User: A phenylalanine on a loop stands out in this site on the probable chemoreceptor glutamine deamidase CheD from Methanococcus maripaludis. How does my 78-residue minibinder meet it?

Target: MVLKVKMGDIGVAKSPESIETLLGSCVAIILYDRGKKIGGVAHVMLPKSRNSSEKNPGKYANTAIPELINRMAKLGARKDKLTTKLAGGAAMFKCNSNTIDVGKKNIEASREEVKKMGLRIASEDLGGDTGRTITLSLKDGSVLVRTGSELKTI

Starting binder: STRERFFRVKKEFEKQFEKKFGHLSEEERKQMENFVNDLFDKADSEDDPLTMEELKEMTDAEMLAFLGQFMEENFGYQ

Reply: Binder helix 1 packs around that residue, target F93, while helix 4 lies against target M7, L22 to C26, and V102. All structures and binding outcomes here are computational estimates, with nothing measured.

User: Call the best design so far the parent. Does a trial of K20Y with P49Y bind worse than the parent?

Reply: Yes, it is predicted to bind worse. In helix 1, binder K20 hydrogen-bonds to the backbone of target D129, whereas tyrosine only grazes target M92 and F93. Binder loop residue 49 keeps its backbone bond to target K59, but the ring adds no packing. Either mutation could be responsible, and neither is kept.

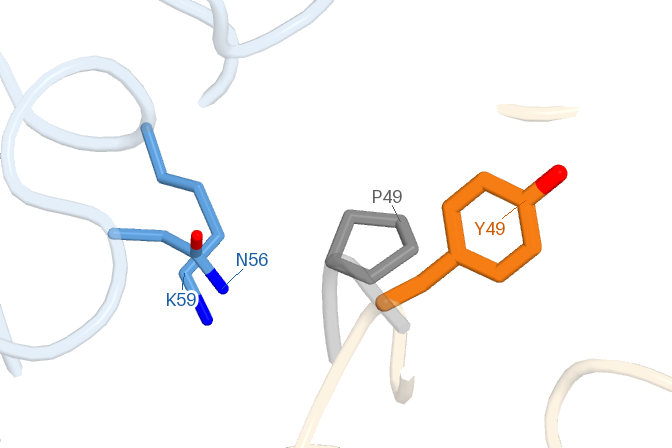
P49Y near target N56 and K59, with the old side chain gray, the new one orange and target residues blue. Throughout, dashed lines are the polar contacts of just the one model drawn; the discussion ignores those that don't recur across predictions.

User: So if I introduce D44E, E57D and D60W, does binding go down?

Reply: No, predicted binding holds steady. Binder loop position 44 hardly engages the target either way. In helix 3, the shorter acid keeps the salt bridge to target R50. The helix 4 tryptophan rests against target C95 and N96, but binder L64 loses C95. The parent stays.

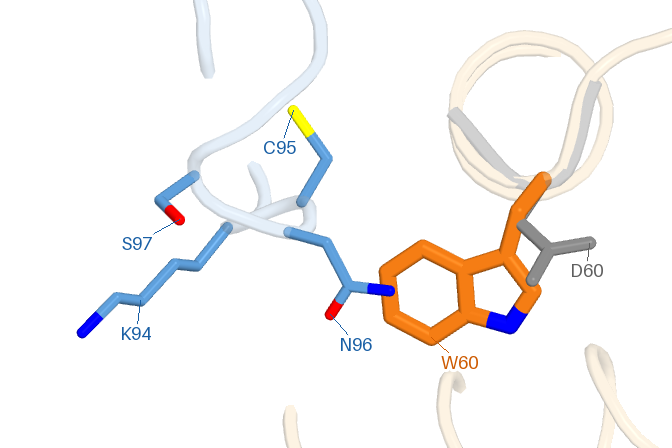
D60W beside target K94, C95, N96 and S97.

User: Tell me plainly whether E73L helps or harms binding.

Reply: It harms predicted binding and is dropped. Binder E73, in helix 4, hydrogen-bonds to the backbone of target M7, which a leucine side chain cannot do. That may explain the loss, though the variant cannot be placed reliably on the target.

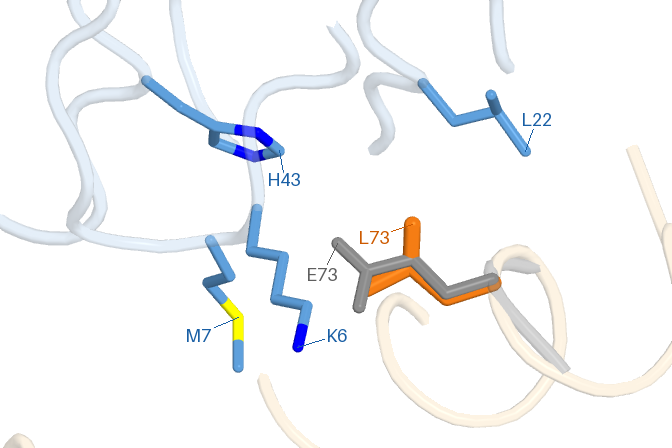
E73L with target K6, M7, L22 and H43.

User: Characterise the effect of P49L with F66L.

Reply: Strongly favourable: predicted binding improves greatly. Binder L49 keeps the backbone bond to target K59 and adds packing against target M7 and M45. In helix 4, binder residue 66 moves from target M45 and L46 to M7. The leucines plausibly suit this greasy methionine patch, although their contributions cannot be separated. This becomes the parent.

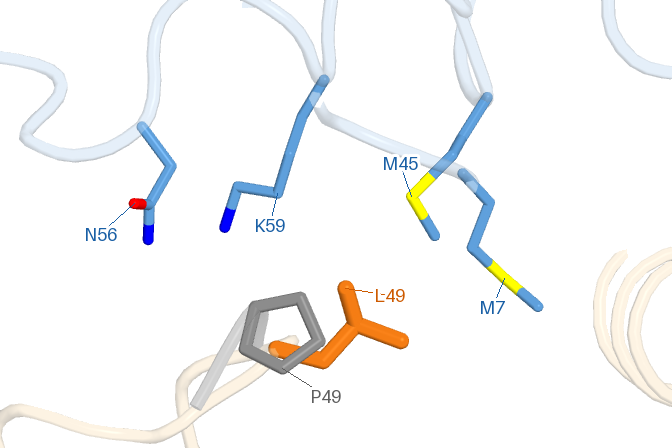
P49L with target M7, M45, N56 and K59.

User: Is it correct that L64M outperforms this parent?

Reply: No, predicted performance is on par. Both hydrophobic side chains reach from helix 4 to target C95, so methionine appears to do the same job. L64 stays.

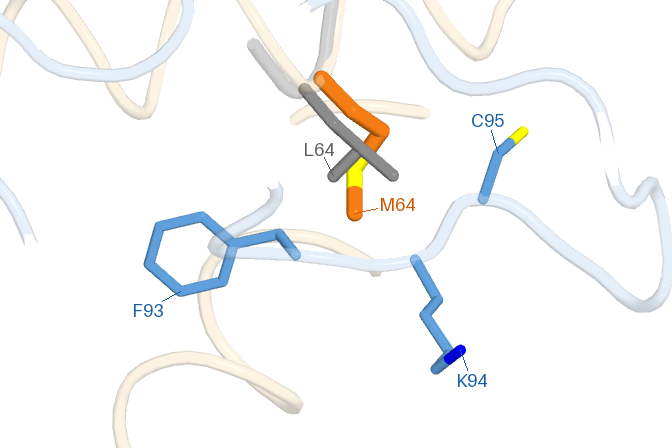
L64M near target F93, K94 and C95.

User: Is the binder worse after F13A, L64I and Q69N?

Reply: No, it is expected to bind about the same. Binder A13 still meets target F93, and residue 64 shifts there from target C95. In helix 4, binder Q69 hydrogen-bonds to target H43 and the backbone of L22 and G24. Asparagine keeps H43 and G24 while trading L22 for S25 and C26, so a shorter amide seems to suit this polar stretch too. The parent is unchanged.

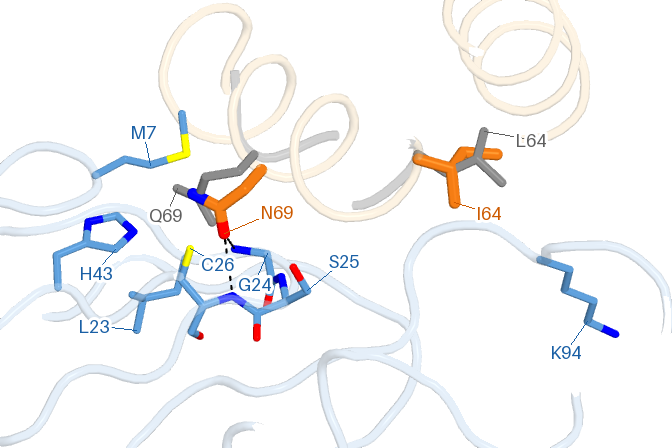
Q69N and L64I with target M7, L23 to C26, H43 and K94.

User: If I introduce A65I, does binding go down?

Reply: Yes, predicted binding drops sharply. Binder A65, in helix 4, sits against target V102. Isoleucine also touches target S25, but binder L49 loses target M7 and binder F21 loses target F93. The extra bulk may push the binder out of position, and alanine is retained.

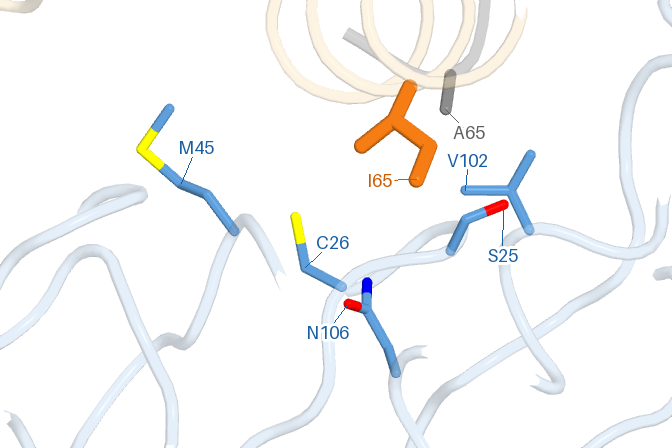
A65I among target S25, C26, M45, V102 and N106.

User: Does K20M with E54Y help or harm?

Reply: It harms predicted binding severely and is discarded. In the parent, binder K20 bonds to the backbone of target M92 and D129. Binder E54, in helix 3, forms a salt bridge with target K59 and a hydrogen bond with Y60, despite lying near the target's own E54. Removing both binder charges may sacrifice these links, but no dependable pose shows what replaces them.

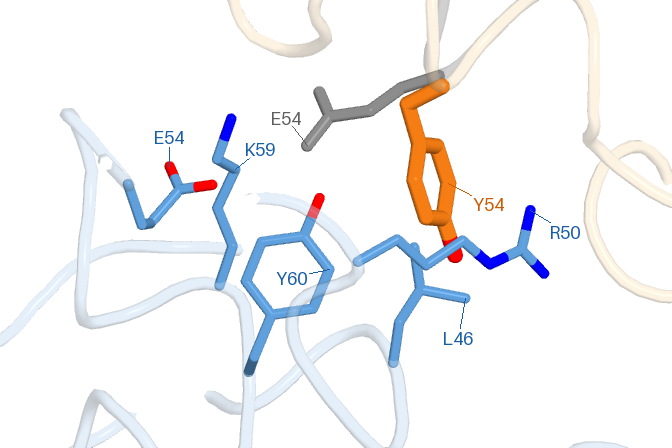
E54Y with target L46, R50, E54, K59 and Y60.

User: How would you characterise E73W?

Reply: Unfavourable: modelled binding suffers. Tryptophan spreads over target V5, K6, T21 and L22 but gives up the hydrogen bond to the M7 backbone. Since leucine also fares worse here, that bond seems worth more than hydrophobic surface. Binder E73 stays.

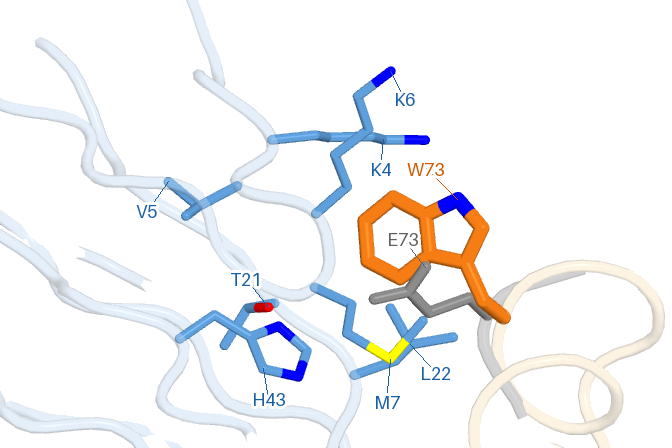
E73W with target K4 to M7, T21, L22 and H43.

User: Is it correct to say F21L outperforms the parent?

Reply: No, the two are computed to be on par. Binder F21, in helix 1, leans on target F93, while leucine only brushes it. That contact looks dispensable, perhaps because binder L64 now meets F93. The mutation is not kept.

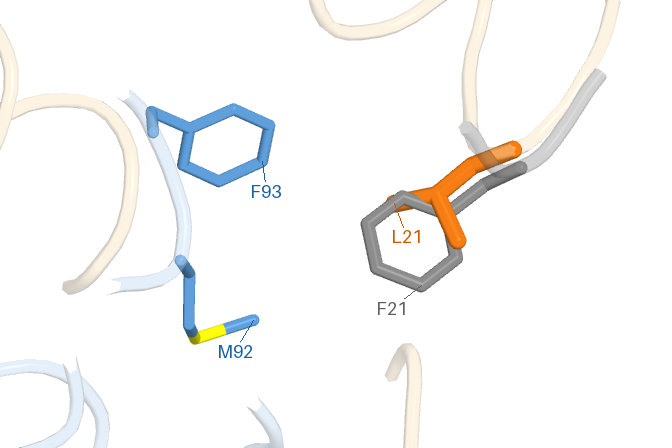
F21L beside target M92 and F93.

User: Is the binder worse after A65R?

Reply: Yes, it is predicted to bind far worse. Arginine keeps target V102 and adds packing and a backbone hydrogen bond at target S25. As with isoleucine, however, binder L49 and F21 lose their hold on target M7 and F93, respectively. Such different side chains having the same effect suggests that size is the problem. The parent stands.

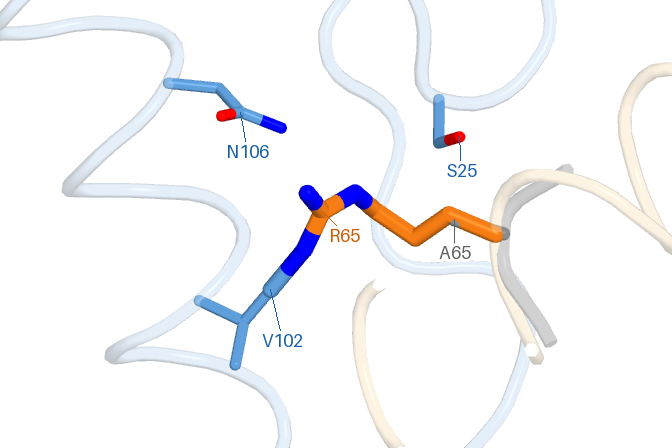
A65R among target S25, V102 and N106.

User: So if I introduce F13A, E72V and Y77A, does binding go down?

Reply: No, predicted binding goes up. Binder E72, in helix 4, packs only against target L22, whereas valine reaches L22, L23 and M92. Binder A13 now just skims target F93, and binder loop residue 77 remains marginal. A nonpolar side chain plausibly suits that patch better than an acid, but this trial cannot single out valine. All three mutations enter the parent.

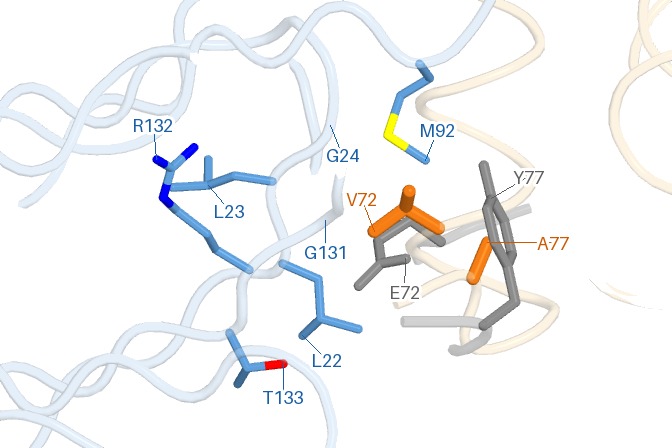
E72V and Y77A with target L22 to G24, M92 and G131 to T133.

User: Plainly, does L49M help or harm?

Reply: Neither, really, by prediction. Like leucine, methionine nestles against target M7 and M45 and keeps the backbone bond to K59. Either medium-sized hydrophobic side chain seems adequate, and binder L49 stays.

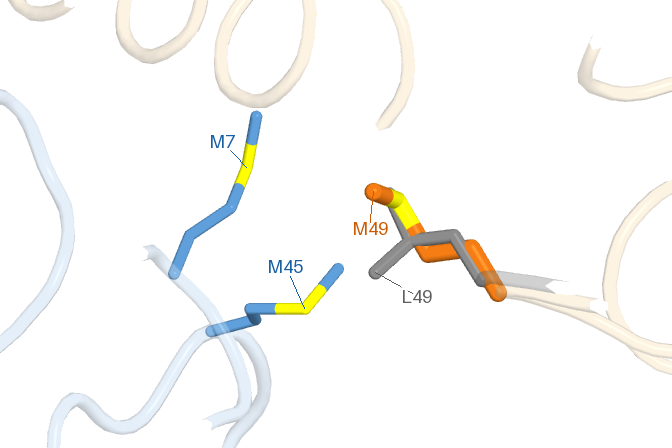
L49M against target M7 and M45.

User: Characterise the effect of D48G.

Reply: Mildly favourable: computed binding improves slightly. Binder loop residue D48 forms a salt bridge with target K55, while glycine makes no lasting contact. The contacts do not readily explain the gain, though glycine might let the loop relax. It is carried forward.

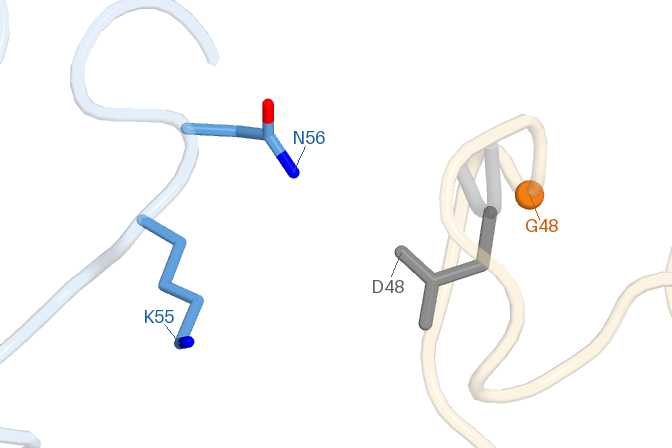
D48G near target K55 and N56.

User: Is it correct that F21Y outperforms that parent?

Reply: Yes, it is predicted to do slightly better. Binder F21 now rests on target M92, whereas tyrosine only lightly touches M92 and D129. A hydroxyl may suit this partly polar edge, but no new hydrogen bond accounts for the gain. The mutation is kept.

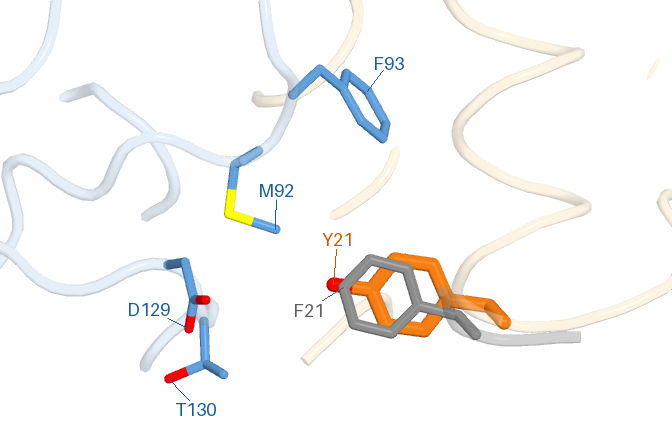
F21Y with target M92, F93, D129 and T130.

User: Which design comes out best overall?

Reply: The one carrying F13A, F21Y, D48G, P49L, F66L, E72V and Y77A. It is predicted to bind far better than the start, with a confidently modelled interface.

Its sequence: STRERFFRVKKEAEKQFEKKYGHLSEEERKQMENFVNDLFDKADSEDGLLTMEELKEMTDAEMLALLGQFMVENFGAQ

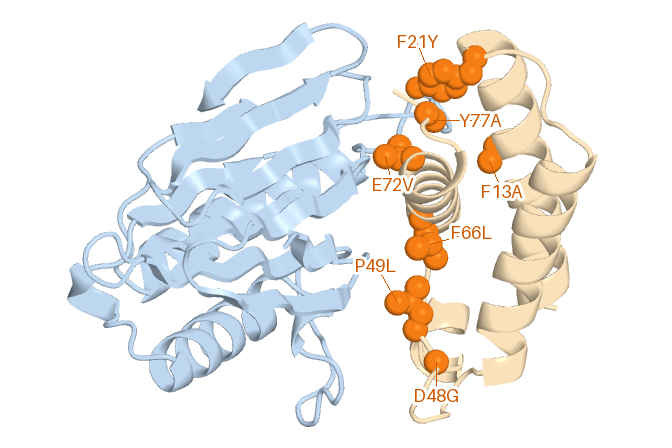
The whole final complex, with the target pale blue, the binder pale orange and side chains that differ from the start as orange spheres.

User: What does this target want from a binder?

Reply: The predictions favour moderately sized hydrophobic side chains on its nonpolar patches. That means leucine or methionine at binder 49 against target M7 and M45, leucine at binder 66 against M7, and valine at binder 72 against target L22, L23 and M92, although these gains come from grouped mutations. Target F93 is surrounded by binder A13, Q16, F17, L64 and M71, and needs no ring at binder 13.

The favoured designs also keep their polar anchors: an amide at binder 69 for target H43 and the backbone around G24, glutamate at binder 73 for the target M7 backbone, and acids at binder 54 and 57 facing target K59 and R50. Binder K20 looks worth keeping, though it is never changed alone.

The predictions argue against hydrophobic replacements at binder 73, against removing the charges at binder 20 and 54 together, and against bulk at binder 65, where alanine fares far better than isoleucine or arginine.